Side-chain chemistry of a minibinder against a Nocardia DUF3828 protein

This site on the DUF3828 domain-containing protein from Nocardia asks a binder to handle several kinds of chemistry at once. Its helices mix leucines and aromatic rings with arginines, its strands present many amides and hydroxyls, and its loops carry further apolar side chains. The binder, a 69-residue miniprotein with two helices, has to cover the greasy parts without stranding the polar groups between them.

The target sequence is: MFRITLRHFAITLPPAAVAVSALVVTPPAAAAPTDPVQLAACDFGRQLTTFDFNRYDEYDRRVLDRSTGAFREQFESSAADRRARATGSHTIAEAKTVECRTEAADAEHAEILVTVDQSTRSDVTLGLPQPTRSSMRVFLDNVDGRWLAGRVDQIPPAN

The starting binder sequence is: GVTEAQREQRGKEMKEAMLKVLDYLENYAGSGDEEALREAEEAADEMDRIAYLANQDQMDLILNPEKRR

The two are predicted to dock like this:
């Protein structure tokens, strides 16, 4: 934190959008913004990396609501340990940006690469917000029309 | 990967790095010693590294709660 690492001089985007062309694409763009699985993966990534020790039950509920299968079971099994750590260290985390990239998808299953920039503070950081970046591969299943995260693989940093 | 002992050690290292930053900045403010400023910057980089590792520990707890760690 003491060394500013904000990339706020954003070269943001040359989005290049040719607005009309994007609009003309046929309706089967079940992808984006009619890409519900990519939207679901980014939303899941945001909810997974946003929590406040003061409102930890809400965090658990938000993540479970977007989860299924093995990941849901794992997340439930860790709830007491996660709450104890967040409460003991007074941890507050917030996702600042979430980027998603579809690696594979069909009507029933999808693999989405999710990268989150978050700001986290706790007693360990003496209350100072620390920016961090995490990547994960989210495997989503279509459960009765809802895309839910059933497995999440952590992607370690590139070293 | 990270044990409780490793997490405790990281907390100690963060506290040490923070104290170094404060000490070196105070020294720089009092004397203008550019070496003290460089040492403060190195300690701040260590704090950033420790925060990064702590975030990885948090993600590991969320994603791999069994003790693969």
């Amino acid at each position: 934190m003491f060394r500013i690492t904000l990339r706020h001089f954003a070269i943001t985007l040359p989005p290049a959008a040719v607005a009309v062309s994007a609009l003309v694409v046929t309706p089967p763009a079940a992808a984006a913004p009619t890409d519900p699985v990519q939207l679901a993966a980014c939303d899941f990534g945001r909810q997974l990396t946003t929590f406040d020790f003061n409102r930890y039950d809400e965090y658990d509920r938000r993540v479970l609501d977007r989860s299924t299968g093995a990941f849901r079971e794992q997340f439930e099994s860790s709830a007491a340990d996660r709450r104890a750590r967040a409460t003991g260290s007074h941890t507050i985390a917030e996702a600042k940006t979430v980027e998603c990239r579809t690696e594979a998808a069909d009507a029933e299953h999808a693999e989405i690469l999710v990268t989150v920039d978050q700001s986290t503070r706790s007693d360990v950081t003496l209350g100072l917000p620390q920016p961090t970046r995490s990547s994960m591969r989210v495997f989503l299943d279509n459960v009765d029309g809802r895309w839910l995260a059933g497995r999440v693989d952590q992607i370690p940093p590139a070293n | 990967g990270v044990t409780e002992a490793q997490r405790e050690q990281r907390g100690k290292e963060m506290k040490e790095a923070m104290l170094k930053v404060l000490d070196y900045l105070e020294n720089y403010a009092g004397s203008g010693d550019e070496e003290a400023l460089r040492e403060a910057e190195e300690a701040a980089d260590e704090m950033d590294r420790i925060a990064y590792l702590a975030n990885q520990d948090q993600m590991d707890l969320i994603l791999n709660p069994e003790k693969r760690r």

All structures and binding changes here are computed predictions, not experimental observations.

At the start, the binder's second helix supplies most of the interface. Its N55 hydrogen-bonds to target T132 and S134, while its L61, I62 and L63 lie against the target's helices and a strand. From the first helix, binder M14 and M18 reach the target loop at V124 and L126.

In the first trial, the E41D+P65R variant shows essentially unchanged predicted binding. Binder E41 lay against target R3 and made a backbone hydrogen bond to it, and binder P65, just past the second helix, rested on target Q74 and S78. The variant cannot be placed reliably, so contacts cannot explain the tie, and the starting design stays.

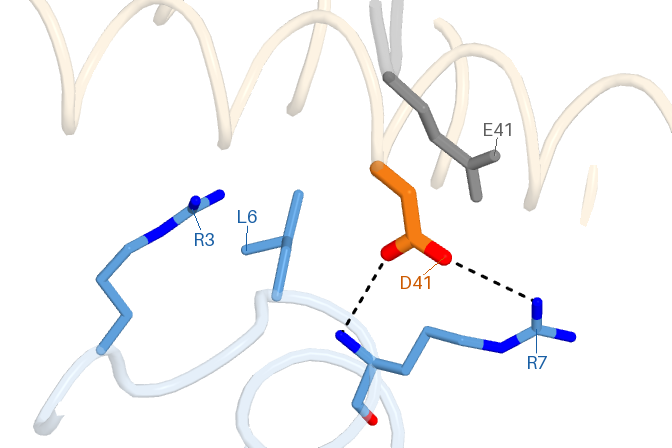
E41D near target R3, L6 and R7, with the old side chain gray, the new one orange and target residues blue. Each close-up shows one of several predicted models, with close polar atoms joined by dashes; some don't hold up in repeat predictions, and the text doesn't count them.

After M14F, the binder is predicted to hold the target far more tightly than the starting design does. The methionine touched target V124, whereas the phenylalanine spreads across T125, L126 and Q130. A broad, rigid ring probably covers this loop better and loses less freedom in doing so. Binder A54 now meets target V124, and binder Q58 gains hydrogen bonds to target Y56 and the backbone of R82. M14F is carried forward.

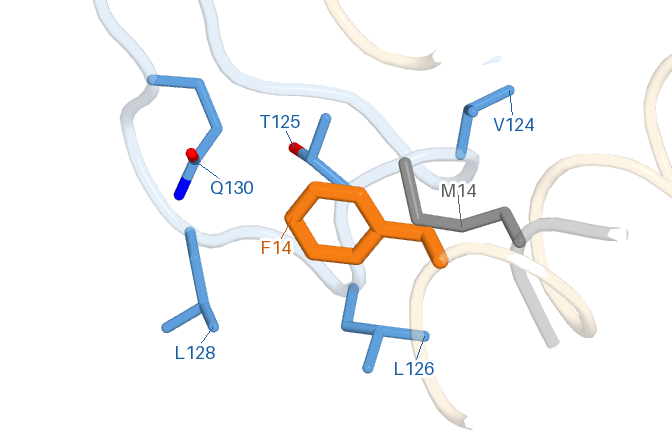
M14F beside target V124, T125, L126, L128 and Q130.

With D48E, computed binding comes out about equal to that of the best design so far. The aspartate, on the second helix, had no steady partner, and the longer glutamate reaches target F2. Binder L63 picks up target F71, but binder I62 loses target L48 and binder P65 loses target Q74. These changes may simply cancel, and the mutation is not kept.

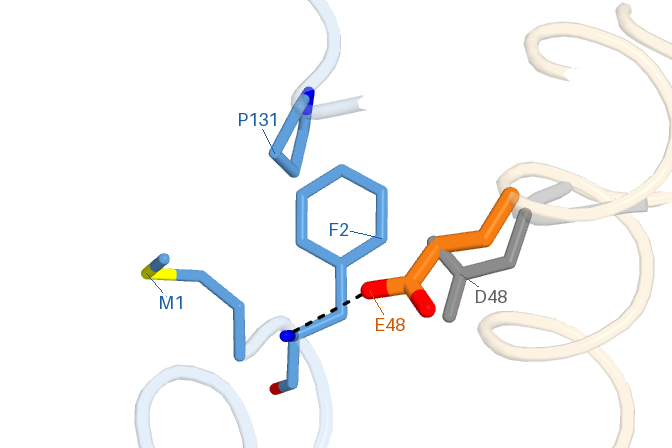
D48E with target M1, F2 and P131.

The E41M+M47F variant shows far poorer predicted binding and is dropped. Neither of these second-helix residues has a steady target contact in the best design so far, and the variant has no dependable bound structure. The contacts therefore offer no explanation, and the two effects cannot be separated.

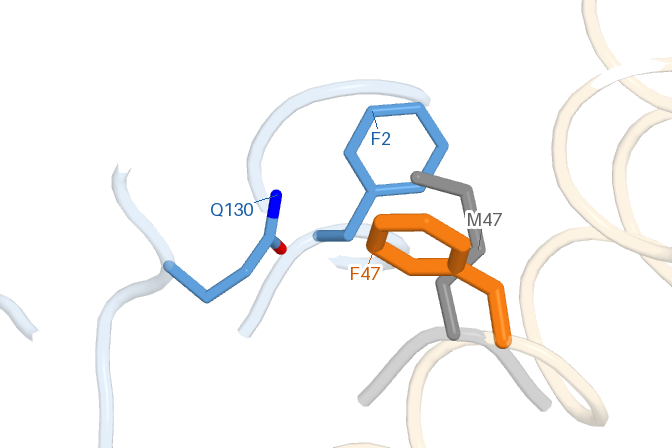
M47F with target F2 and Q130.

After A44E+L61E, the modelled binder holds on about as tightly as the best design so far. Where alanine had no regular partner, binder E44 lies against target F2, R3 and L6 and hydrogen-bonds to the R3 backbone. At binder position 61, leucine's packing across target D81, R82 and R85 narrows to R85 alone, now with a salt bridge. The new polar bonds may only repay the lost packing and the cost of desolvating the carboxylates. Neither mutation is retained.

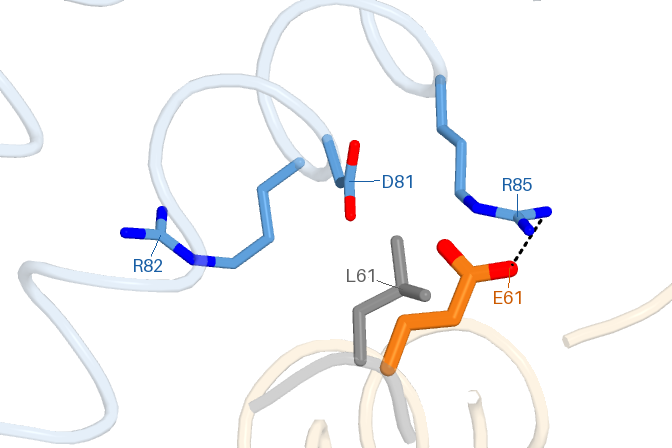
L61E beside target D81, R82 and R85.

With M47F+D60L, predicted binding comes out far weaker, and the pair is set aside. Binder D60 hydrogen-bonded to target Q154, which a leucine side chain cannot do, though the variant's placement is too uncertain to inspect. M47F has now appeared in two large losses, which makes it suspect, but neither trial isolates it.

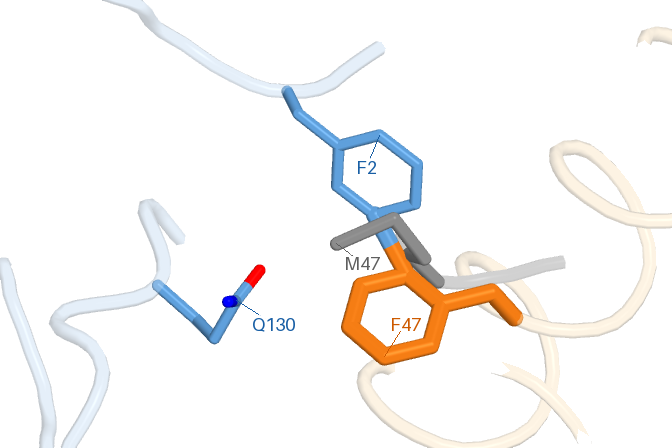
The M47F mutation near target F2 and Q130.

The G11F+I62F variant shows far poorer computed binding and is discarded. Binder G11, on the first helix, only grazed target V124 and L126. Binder I62 sat among target L48, F71, F75 and R82, with its backbone hydrogen-bonded to Q74. A ring might overfill that pocket or crowd the loop opposite the glycine, but there is no trustworthy structure to tell these possibilities apart.

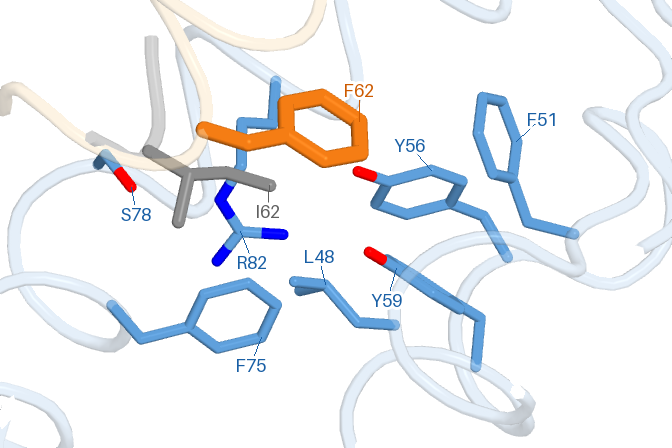
I62F among target L48, F51, F75, S78 and R82.

After Y52V+M59Y, the binder is expected to hold on about as tightly as the best design so far. Binder Y52 rested on target P157, while valine just brushes T132. Binder position 59 moves from target L48 to T49 and F51, and its tyrosine hydrogen-bonds to target Q118. The whole binder shifts, gaining a salt bridge from its D60 to target R85 but losing the hydrogen bonds of its Q58. This looks like an exchange of comparable arrangements, and it is not adopted.

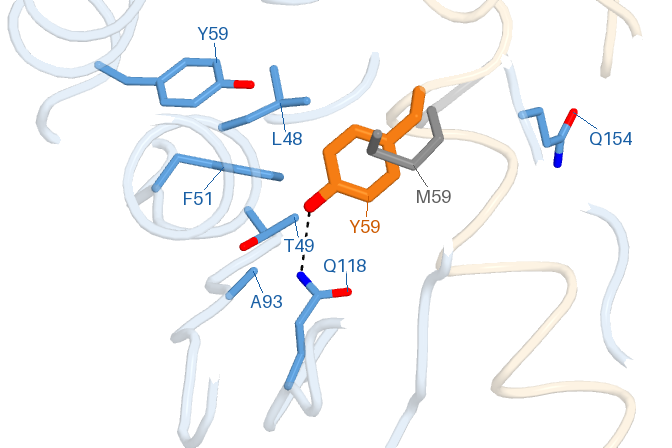
M59Y with target L48, T49, F51 and Q118.

With E41K, predicted binding comes out about level with the best design so far, which stays. Neither side chain engages the target steadily. That is probably why a charge reversal is tolerated even in the neighborhood of target R3 and R7.

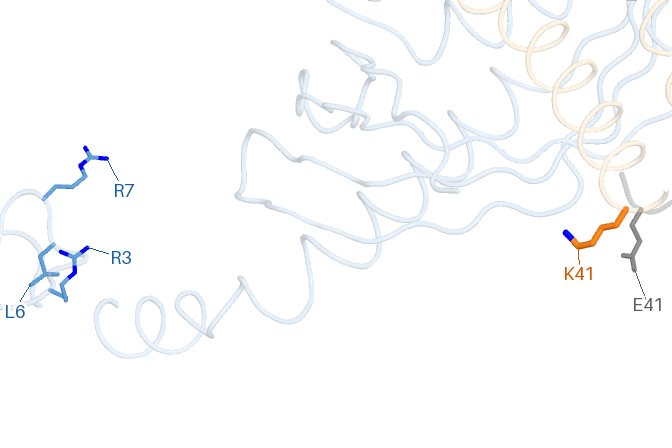
E41K near target R3, L6 and R7.

The E41I variant shows essentially unchanged computed binding and is not kept. Isoleucine finds no lasting partner either. With acidic, basic and apolar residues performing alike, binder position 41 seems to contribute little.

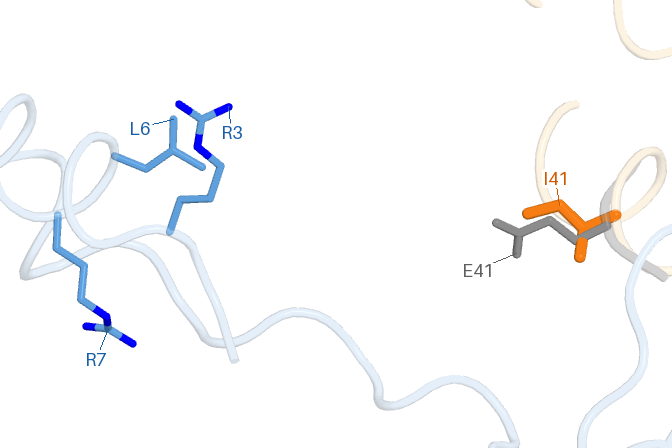
E41I near target R3, L6 and R7.

After M18Y+L25E, the binder is predicted to hold on more tightly than the best design so far. Binder M18 only skimmed target L126 and L128, whereas tyrosine settles onto L128. Binder F14, one helical turn away, now reaches L128 too. Binder position 25 has no steady target contact before or after. Neighboring rings sharing the loop are a plausible reason for the gain, although the mutations came together and second-helix contacts also rearrange. Both are carried forward.

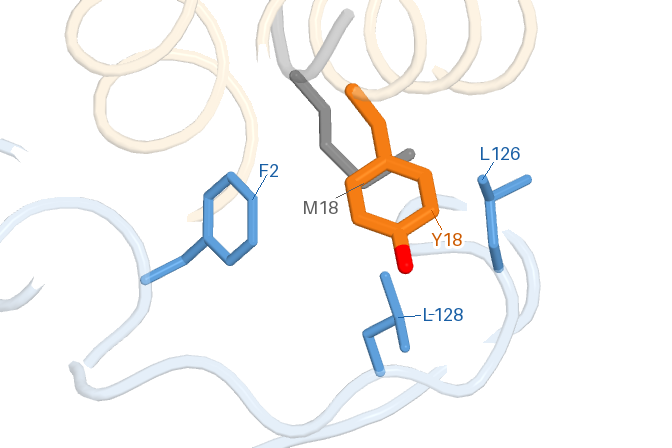
M18Y with target F2, L126 and L128.

With F14L+M59S, modelled binding comes out far weaker, and the pair is dropped. Binder F14 covered target T125, L126, L128 and Q130, and binder M59 lay against target T49 and S134. The variant cannot be positioned with confidence. Shrinking both side chains presumably strips packing from two separate parts of the interface, in unknown proportions.

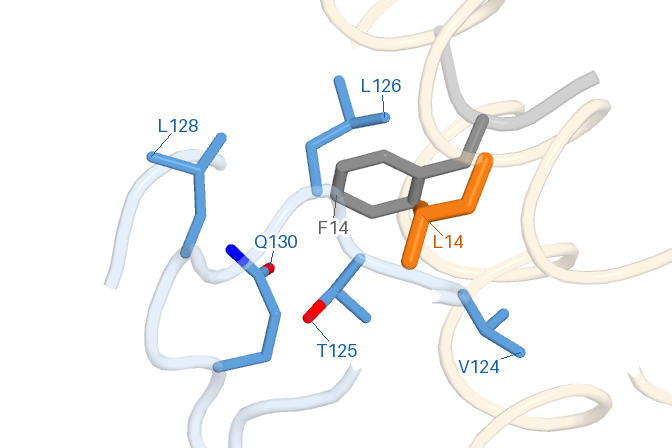
F14L, with the variant laid onto the earlier design's pose, beside target V124, T125, L126, L128 and Q130.

The A40Y+D45T variant shows about the same predicted binding as the best design so far. Binder A40 lightly touched target L6, and the much larger tyrosine finds no stable contact. Threonine gives up the salt bridge from binder D45 to target R3, which suggests that this ion pair was worth little, as is common where water competes. Neither mutation is kept.

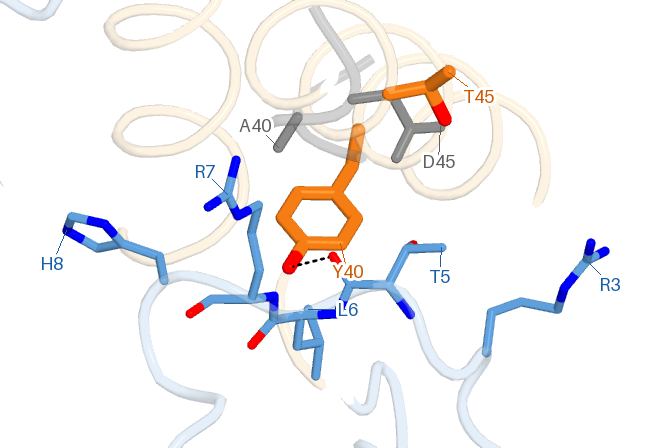
A40Y and D45T near target R3, T5, L6, R7 and H8.

After F14Y, the binder is computed to hold on more loosely, so phenylalanine stays. Tyrosine covers the same target residues, T125, L126, L128 and Q130, and even adds a hydrogen bond to Q130. Elsewhere, binder A44 loses target L6. These contacts do not readily explain the loss. Perhaps removing water from the hydroxyl costs more than the new bond returns.

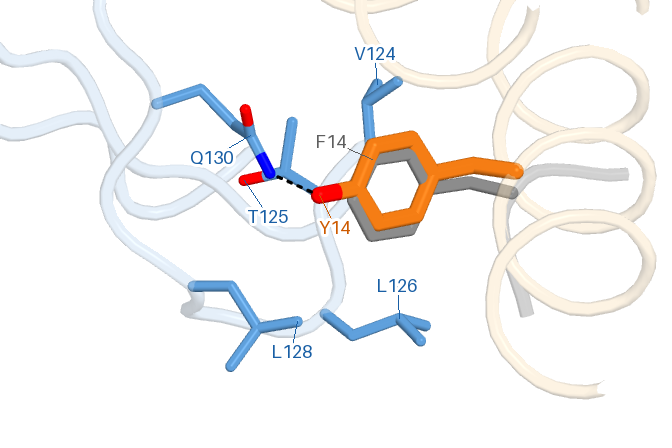
F14Y beside target V124, T125, L126, L128 and Q130.

With R10W+Y52N, predicted binding comes out stronger than for the best design so far. On the first helix, tryptophan only grazes target V124, as arginine did. Binder position 52 leaves target P157 to lie on T132 and hydrogen-bond to the R133 backbone. Binder N55 gains bonds to that backbone and to target Q118, while binder Q56 loses its bond to target Q154. A short amide suits the polar groups of a strand, so Y52N looks the likelier contributor, but it is not tested alone. Both mutations are carried forward.

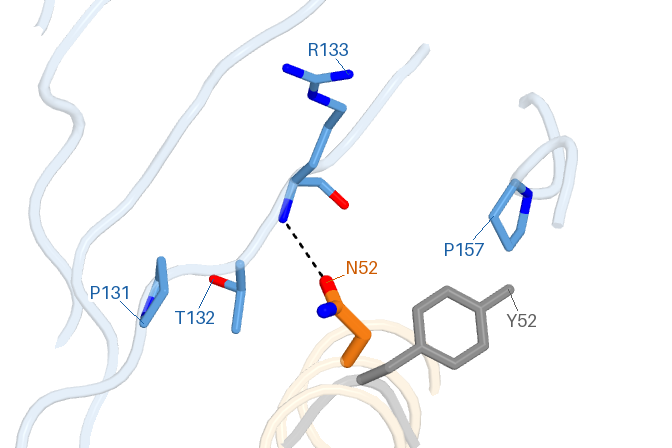
Y52N with target P131, T132, R133 and P157.

The D45E variant shows essentially unchanged modelled binding and is not retained. In this background binder D45 has no steady target partner, and extending the acid by one methylene does not find one.

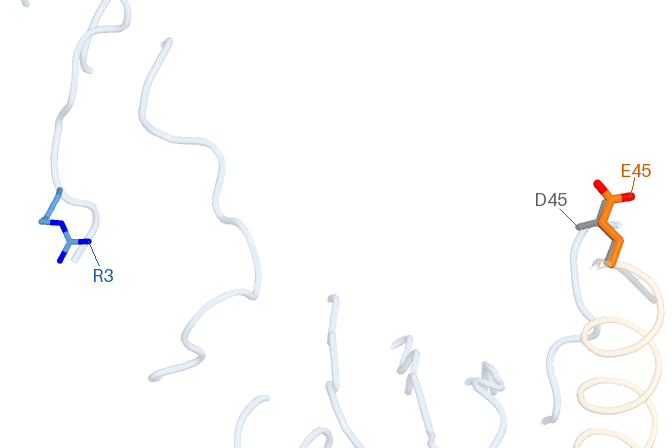
D45E near target R3.

After F14V, the binder is predicted to hold on far more loosely than the best design so far. Valine touches target V124 and L126 but gives up the ring's contacts with T125, L128 and Q130. It is probably too short to span the loop, and its beta branching is also less favorable in a helix. New contacts from binder E25 to target F2 and binder M59 to target S134 do not make up the difference, and F14 remains.

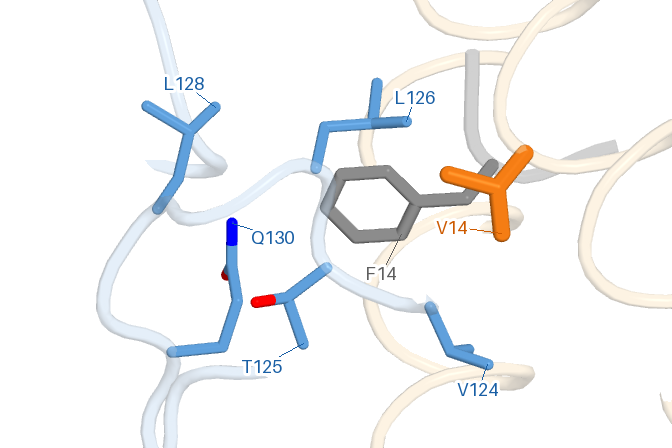
F14V beside target V124, T125, L126, L128 and Q130.

With D45E+Q58F, computed binding comes out about equal to that of the best design so far. Binder E45 just brushes target I4. Binder F58 keeps glutamine's contact with target F51 and extends to R85 and A86, while binder N55 loses its bond to the target R133 backbone. The wider packing brings no evident net benefit, and the pair is not adopted.

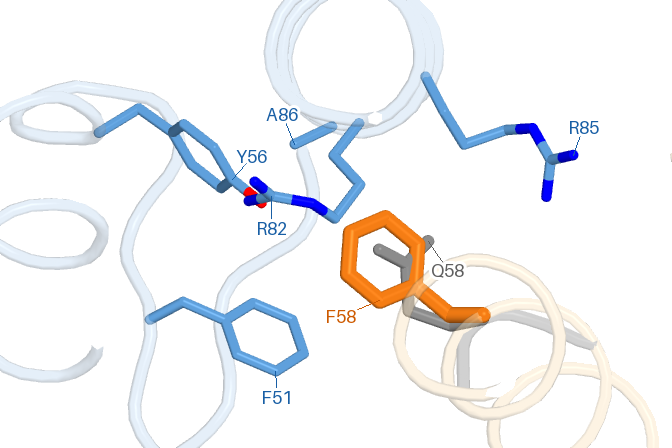
Q58F among target F51, Y56, R82, R85 and A86.

The F14M+E25L variant shows poorer predicted binding and is dropped. Both mutations restore starting residues. Methionine lies on target V124, T125 and L126 but misses L128 and Q130, which the ring reached, and binder position 25 has no steady contact either way. Reduced coverage of the loop is the likelier cause, though E25L may share in it.

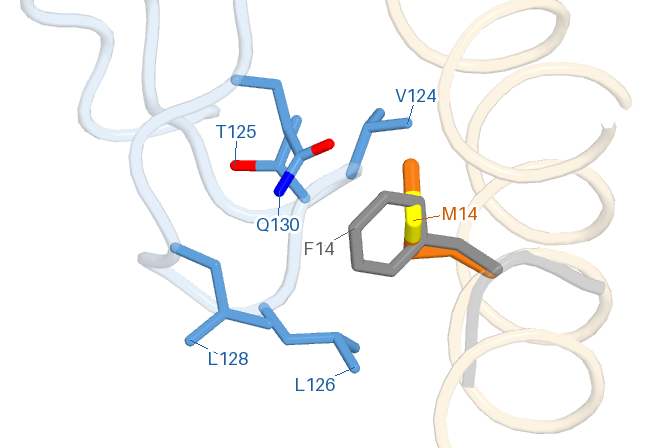
F14M beside target V124, T125, L126, L128 and Q130.

The best design overall is R10W+M14F+M18Y+L25E+Y52N, which has a confidently modelled interface and is predicted to bind far better than the start. Its sequence is: GVTEAQREQWGKEFKEAYLKVLDYEENYAGSGDEEALREAEEAADEMDRIANLANQDQMDLILNPEKRR

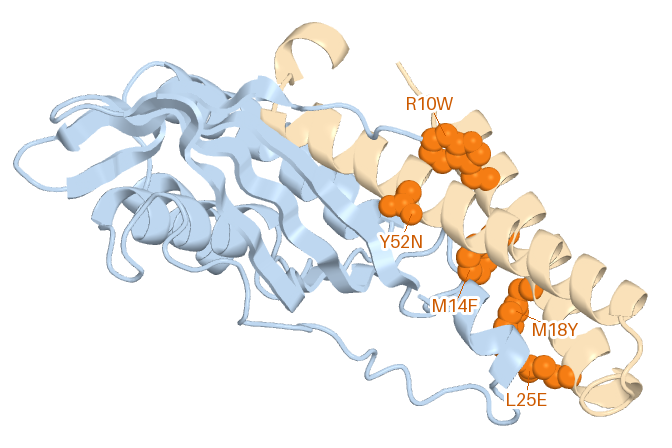
The whole final complex, with the target pale blue, the binder pale orange and the side chains that differ from the start as orange spheres.

The predictions favor, most clearly, phenylalanine at binder position 14, lying across target T125, L126, L128 and Q130. Methionine, valine and even tyrosine all fare worse there. They also favor tyrosine at binder position 18 against target L128, and asparagine at 52, which joins binder N55 along the target strand from T132 to S134. Those two preferences are less certain because each arrived with a second mutation.

The rest of the modelled interface rests largely on apolar side chains at the end of the second helix: binder M59 on target L48 and T49, binder L61 on target D81, R82 and R85, binder I62 among target L48, F51, F75 and R82, and binder L63 on target V152 and Q154. Changes at binder positions 40, 41, 44, 45 and 48, near the target's N-terminal segment, bring no predicted gain, even though binder E41 pairs with target R7 in the final model. The predictions argue against giving up the F14 ring and against the pairs E41M+M47F, M47F+D60L, G11F+I62F and F14L+M59S. Overall they favor aromatic cover on the target's loop, short amides along its strand and retained aliphatic packing against its helices.